The target is a bacterial GYD domain-containing protein: MPIYITLYNWTDQGIHNVKDAPARIRQTCQSAEAGGGRVLGVFLTMGQYDLVAISEVPDDETYAASLLAQGMMGNVRSTSLRAFSEEEFEGIVGRLP

The starting binder is an antibody Fv: VH: EVQLQQSGVELVRAGSSVKMSCKASGYTFTSNQINWVKQRPGQGLEWIGYNHLKRGDATYNEKFKGKTTLTVDKSSNTAYMQLRSLTSEDSAVYFCARLALLNGEYTIDYWGQGTTLTVSS VL: DIQMTQIPSSLSASLGDRVSISCRASQDVLKYLNWYQQKPDGTIKLLIYFADKLQSGVPSRFSGSGSGTDYSLTISNLEQEDIATYFCQQNLIQPWTFGGGTKLEIK

The predicted pose of the binder on its target:
Amino acid sequence: MPIYITLYNWTDQGIHNVKDAPARIRQTCQSAEAGGGRVLGVFLTMGQYDLVAISEVPDDETYAASLLAQGMMGNVRSTSLRAFSEEEFEGIVGRLP
Amino acid sequence: EVQLQQSGVELVRAGSSVKMSCKASGYTFTSNQINWVKQRPGQGLEWIGYNHLKRGDATYNEKFKGKTTLTVDKSSNTAYMQLRSLTSEDSAVYFCARLALLNGEYTIDYWGQGTTLTVSS
Amino acid sequence: DIQMTQIPSSLSASLGDRVSISCRASQDVLKYLNWYQQKPDGTIKLLIYFADKLQSGVPSRFSGSGSGTDYSLTISNLEQEDIATYFCQQNLIQPWTFGGGTKLEIK
């Protein structure tokens, strides 16, 4: 299953309603699980980004649909990092000449 | 033409186990998780949990975790629910139901016809 | 667990009437609220999802509204086929929970 790190910023609507965010995050994690994925961690962060999530997803299309659905709710905007586990990285290195 | 075809009426003795089936057709089976819902006669609905069809495990309502086992056979597009240590409290209609992505949220959209379980002493 | 309370538990109305069914959640469900119809033969179908969105193939005389803890299902221009029991359900926080149902009869 592909691994993604999702980096979020609040929209104006999202920060205005930030008291609802813990429940929305819980629901989003449950939706990711319902879609066949697994949430490895979610963090409120200080600095350039406001939230960081680490997840395993069933495929890229399911992940893309979840990002669009989150964006349509109007509370966050996201940037994605396709990630590889340490074990996967070892396998990638093993393919090098 | 999504269809969820459930196994027939079950009459079983208290203390035994039962395994009921839900066969899916009309869509790609692994793209939508299968939920299970209990309805006792004249009462409301209780969510039991759902199969994770790609992962191979399940998510359970804690209330049912010791009572139920949710499994899947991908080769036959069939989800299963096993109930164990049956009591009269387990007598109910059990539905399987598909999760679908509707407007960005996973929602139960199609339901099987239900399997009636009667537990006799 | 989020408790869902439906009012009324049963309802009798005439063909052509407009009826409303209330659903109250024990906490804010952020519009993560669905409505289901169970026909007398036991079959169940989705009517409304995300509080106010109409499922494909459902007649437009069905509508949903509400926010926070208070939601309603409205059926306008009641028809014979609307004889059923109606359930609300929250899908914000697992375990997902259903209301106790509202049985609708046509007099």

The site is a target helix presenting Ala23, Arg26, Gln27, Gln30, Ser31, Glu33, Ala34 and Gly35, followed by a glycine loop and Arg38. Binder residues are marked VH or VL, and numbering is sequential along each chain. All complexes are modeled, so structures and binding outcomes are predictions, not measurements. Each candidate is compared with the baseline, the best design so far.

Is VH Tyr106Arg predicted to make the binder less effective? Yes, far less. The tyrosine lies against target Ser31, Ala34 and Gly35, whereas the arginine candidate cannot be placed reliably. These small residues probably suit a flat ring better than a flexible, charged chain.

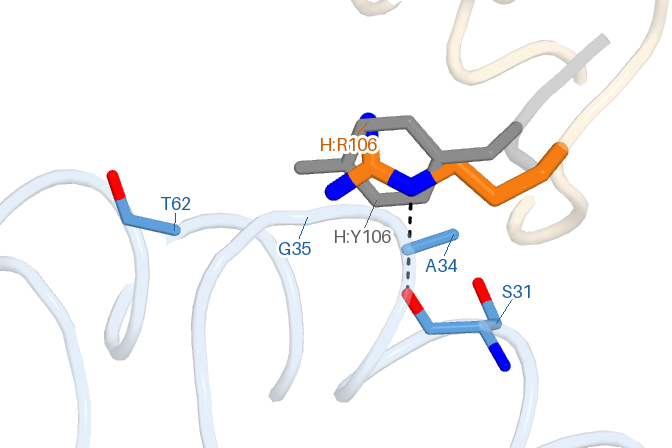
VH Tyr106Arg near target Ser31, Ala34 and Gly35, with the old side chain gray, the new one orange and target residues blue. Only one of the repeated predictions is pictured each time, with dashes for its possible hydrogen bonds; the text counts only contacts that most of the models share.

Could VH Leu53Ile with VL Leu92Ile/Gln94Phe boost binding? No, predicted binding stays about level, and the baseline stands. VH 53 makes no lasting contact either way. VL 92 trades contact with target Ala23 for a backbone hydrogen bond to Gln30, while VL 94 keeps its own.

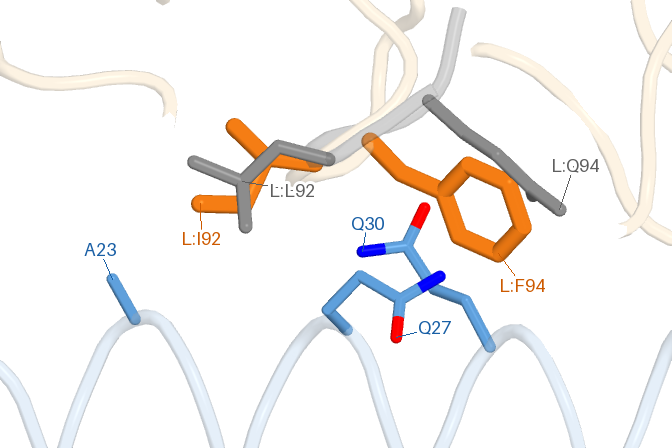
VL Leu92Ile/Gln94Phe beside target Ala23, Gln27 and Gln30.

Is VH Arg55Trp predicted to improve on the baseline? No, it is a large step backward. The arginine forms a salt bridge with target Glu33 and a hydrogen bond to the Gly37 backbone. Tryptophan cannot pair charges, which may explain why no dependable binding arrangement emerges.

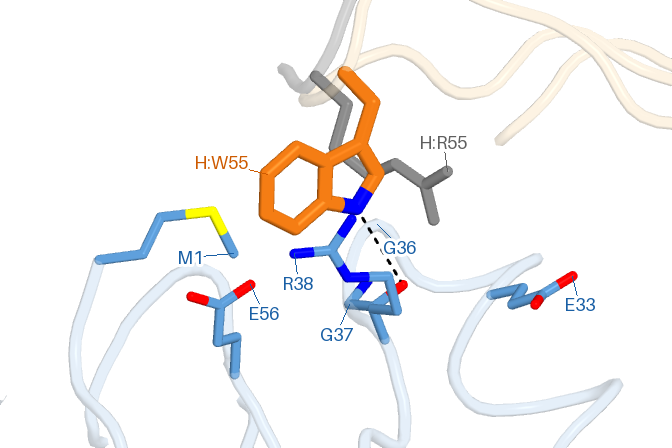
VH Arg55Trp near target Glu33, Gly36, Gly37 and Arg38.

Does VH His52Met/Glu105Ile/Tyr106Phe weaken predicted binding? Yes, greatly. The histidine hydrogen-bonds to the target's Glu33 backbone, the glutamate bonds to Gln27, and the tyrosine covers the Ala34 patch. All three replacements remove polar groups, but the resulting complex is uncertain and no single mutation can be blamed.

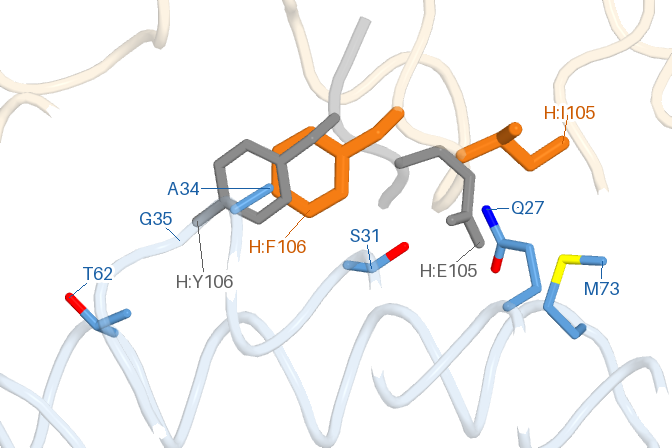
VH Glu105Ile/Tyr106Phe with target Gln27, Ser31, Ala34 and Gly35.

Could VL Gln94Val strengthen binding? No, it likely stays level in the model, and the mutation is not kept. Valine only grazes target Gln30, and the backbone hydrogen bond disappears, suggesting that this contact is dispensable.

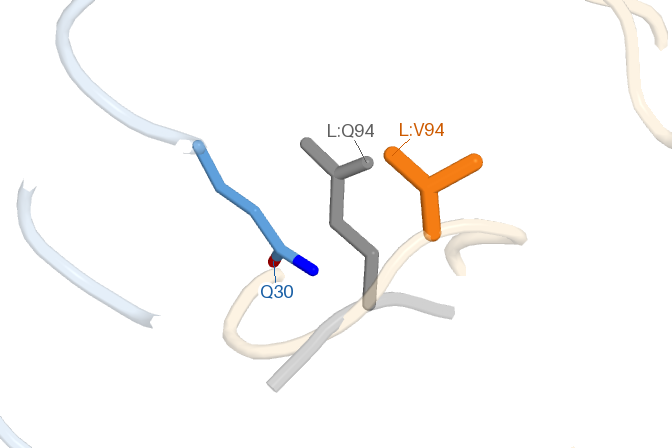
VL Gln94Val beside target Gln30.

Is VL Leu92Phe a predicted improvement? Yes, a large one, and it becomes the baseline. Both side chains rest against target Ala23 and Gln27, but the broader ring plausibly covers them better. Nearby, VL Ile93 gains contact with target Gln27. VL Asp28 and VL Leu30 no longer meet target Asp20, possibly easing repulsion between the aspartates.

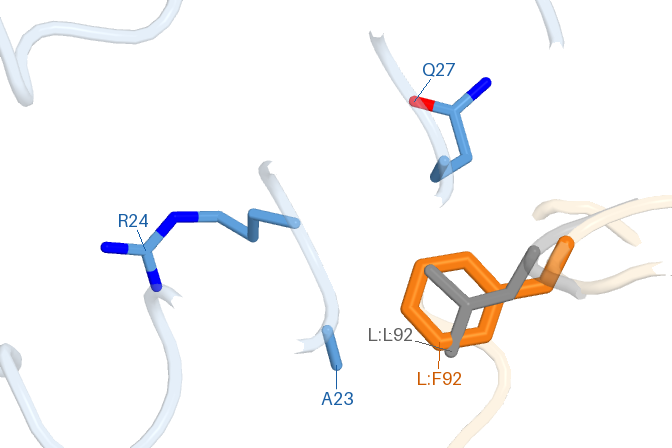
VL Leu92Phe with target Ala23, Arg24 and Gln27.

Does VL Tyr32Met make the binder less effective? No, it is predicted to be about equally effective, so the baseline stays. Methionine loses the hydrogen bond to target Gln27 but still lies against that residue, which may be what matters.

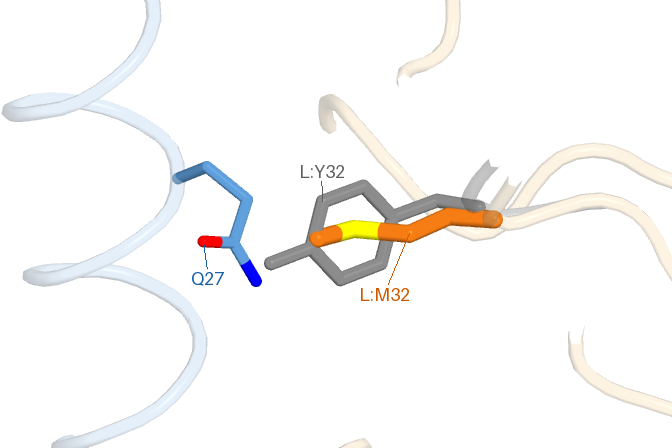
VL Tyr32Met beside target Gln27.

Could VH Asn103Arg/Glu105Phe with VL Gln94Phe boost binding? No, it is expected to reduce it. VH 105 loses hydrogen bonds to target Gln27 and Ser31, VH 103 stays unengaged, and VL 94 still holds Gln30. Elsewhere, VH Lys54 gains a salt bridge to target Asp59, while VL contacts with target Arg24 and Gln27 lapse. The cause cannot be isolated.

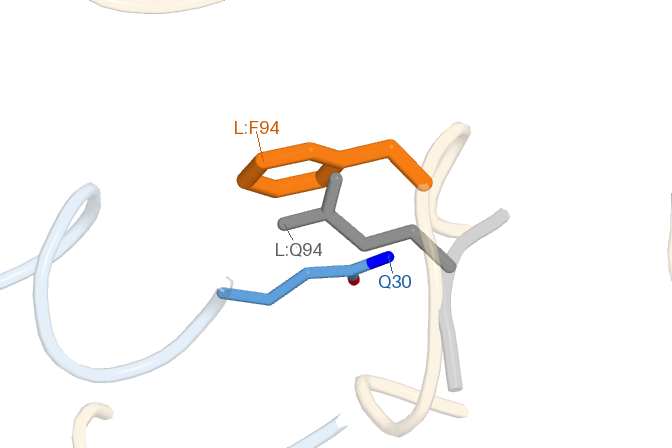
VL Gln94Phe beside target Gln30.

Is VL Tyr32Phe predicted to beat the baseline? No, the two are roughly equal, and tyrosine is retained. The ring still touches target Gln27 without its hydroxyl, again suggesting that the hydrogen bond adds little.

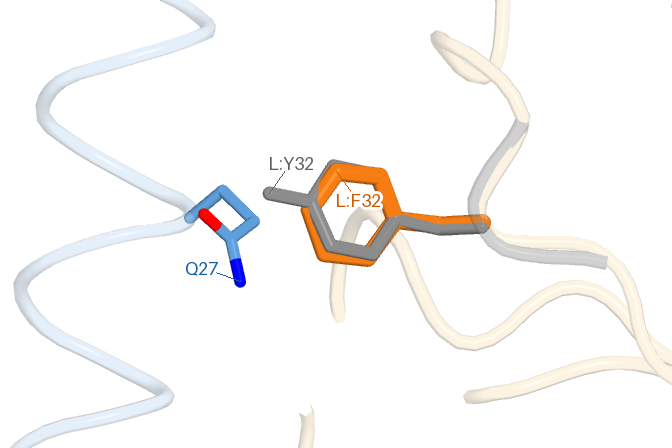
VL Tyr32Phe beside target Gln27.

Does VH Leu53Thr render the binder less effective? No, it is predicted to be more effective and is carried forward. Neither residue touches the target consistently, and VH Glu105 even loses its bonds to target Gln27 and Ser31. The contacts do not explain this gain.

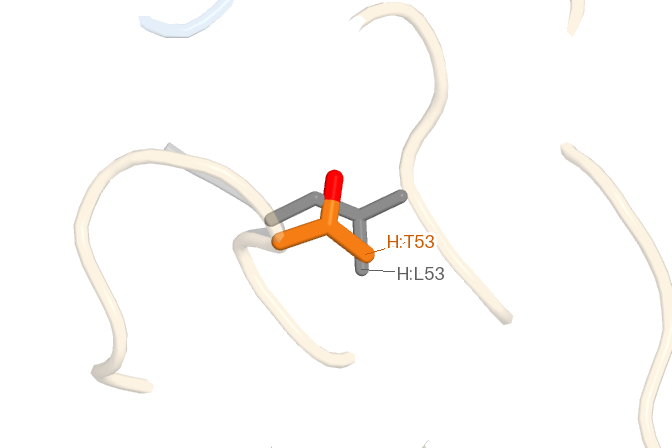
VH Leu53Thr, with no target residue close enough to draw.

Could VH Glu105Thr/Thr107Val with VL Ile93Leu boost binding? Yes, predicted binding improves, and all three join the baseline. Neither VH position engages the target steadily before or after, and the leucine meets target Arg26 and Gln27 as the isoleucine does. A subtler fit is possible, but the contacts single out no cause.

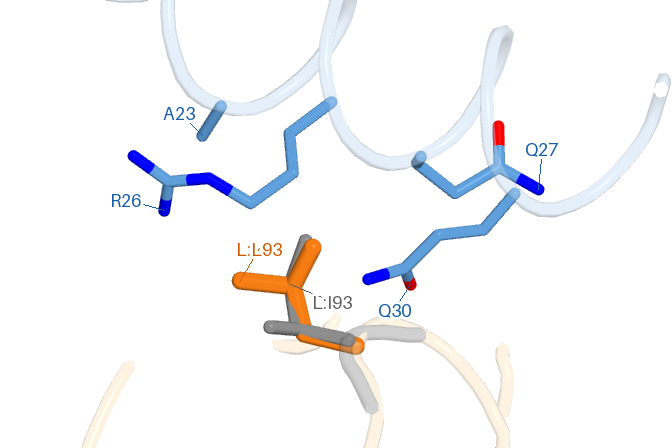
VL Ile93Leu with target Ala23, Arg26, Gln27 and Gln30.

Would VH Leu99Asn be a predicted improvement? No, it is a major setback. Both residues merely brush target Ala34, yet VH Asp57 loses a salt bridge to target Arg38 and VH Tyr106 loses contact with target Ser31. The nonpolar leucine may support the surrounding loops in a way asparagine cannot.

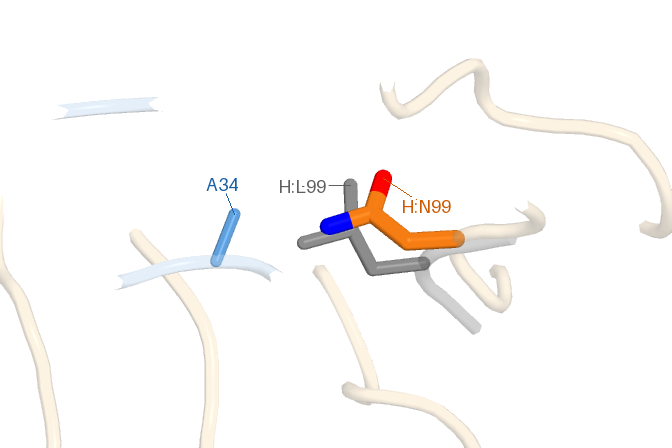
VH Leu99Asn near target Ala34.

Does VL Phe92Leu/Leu93Ile/Gln94Leu impair predicted binding? Yes, severely. VL 92 leaves target Ala23, though it gains a backbone bond to Gln30. VL 93 loses Gln27 and only skims Arg26 and Gln30, while VL 94 keeps its contacts. Given the earlier single mutation at VL 92, losing the ring probably contributes.

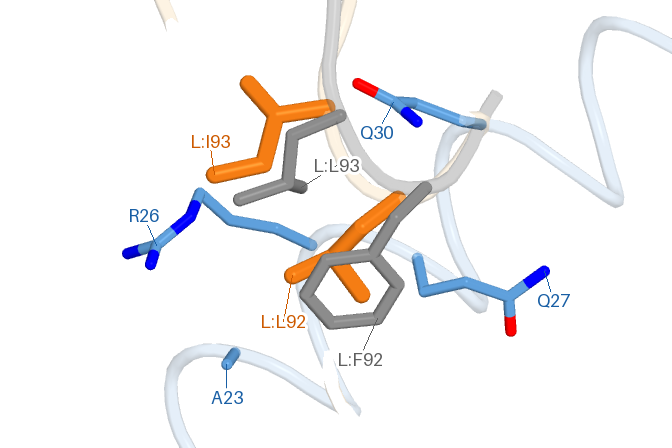
VL Phe92Leu/Leu93Ile with target Ala23, Arg26, Gln27 and Gln30.

Could VL Tyr32Val enhance binding? No, computed binding falls. Valine makes no sustained contact with target Gln27. It seems too short to reach the surface that tyrosine, phenylalanine and methionine all cover.

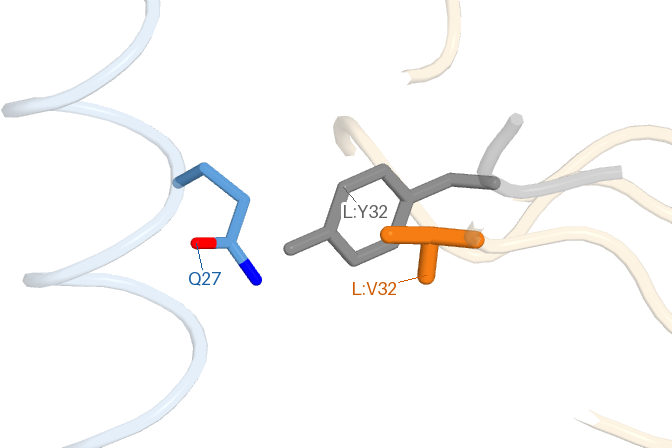
VL Tyr32Val near target Gln27.

Is VH Tyr50His/Arg55Trp/Asp57Gly predicted to surpass the baseline? No, it falls far behind. The salt bridges to target Glu33 and Arg38 vanish, as does the tyrosine's bond to the Ala34 backbone. New hydrogen bonds to target Glu33 and the tryptophan's contacts with target Met1 and Gly36 apparently fail to compensate, though each mutation's share is unknown.

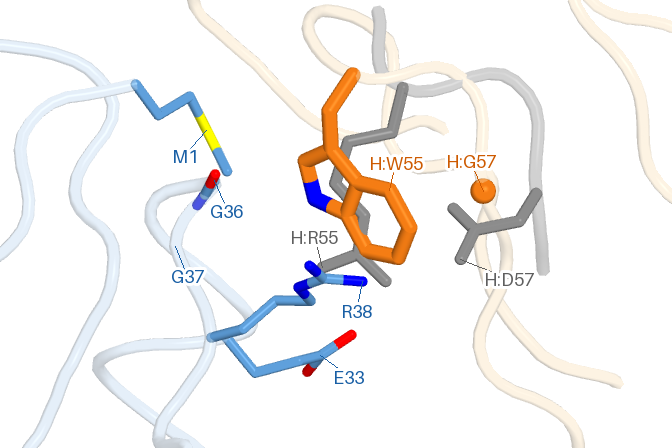
VH Arg55Trp/Asp57Gly near target Met1, Glu33, Gly36, Gly37 and Arg38.

The best design, predicted to bind far better than the start, carries VH Leu53Thr/Glu105Thr/Thr107Val and VL Leu92Phe/Ile93Leu: VH: EVQLQQSGVELVRAGSSVKMSCKASGYTFTSNQINWVKQRPGQGLEWIGYNHTKRGDATYNEKFKGKTTLTVDKSSNTAYMQLRSLTSEDSAVYFCARLALLNGTYVIDYWGQGTTLTVSS VL: DIQMTQIPSSLSASLGDRVSISCRASQDVLKYLNWYQQKPDGTIKLLIYFADKLQSGVPSRFSGSGSGTDYSLTISNLEQEDIATYFCQQNFLQPWTFGGGTKLEIK

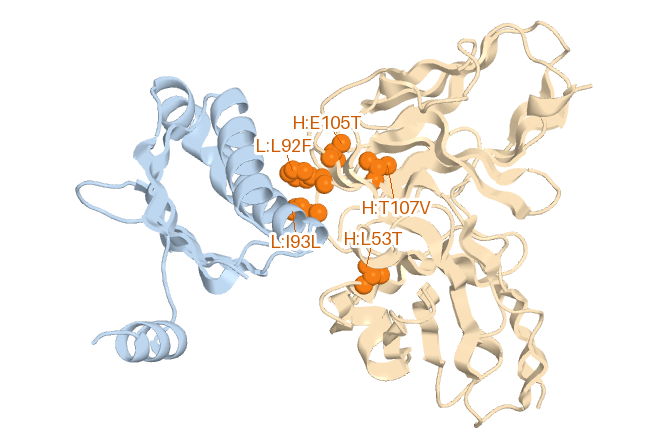
The final complex, with the target pale blue, the binder pale orange and side chains that differ from the start as orange spheres.

Against this target, the predictions favor broad side chains along the helix: phenylalanine at VL 92 over target Ala23 and Gln27, tyrosine at VH 106 over Ser31, Ala34 and Gly35, and a ring or methionine at VL 32 to reach Gln27. VL Leu93 adds nonpolar contact with target Arg26 and Gln27, while VL 94 appears tolerant. At the helix end, they favor keeping VH Arg55 and VH Asp57 opposite target Glu33 and Arg38, with VH Gln33 and VH Tyr50 bonding to the Ala34 backbone.

Positions with little direct contact count too, with threonine preferred at VH 53 and leucine at VH 99. The predictions argue against arginine at VH 106, tryptophan at VH 55, asparagine at VH 99 and a side chain as short as valine at VL 32.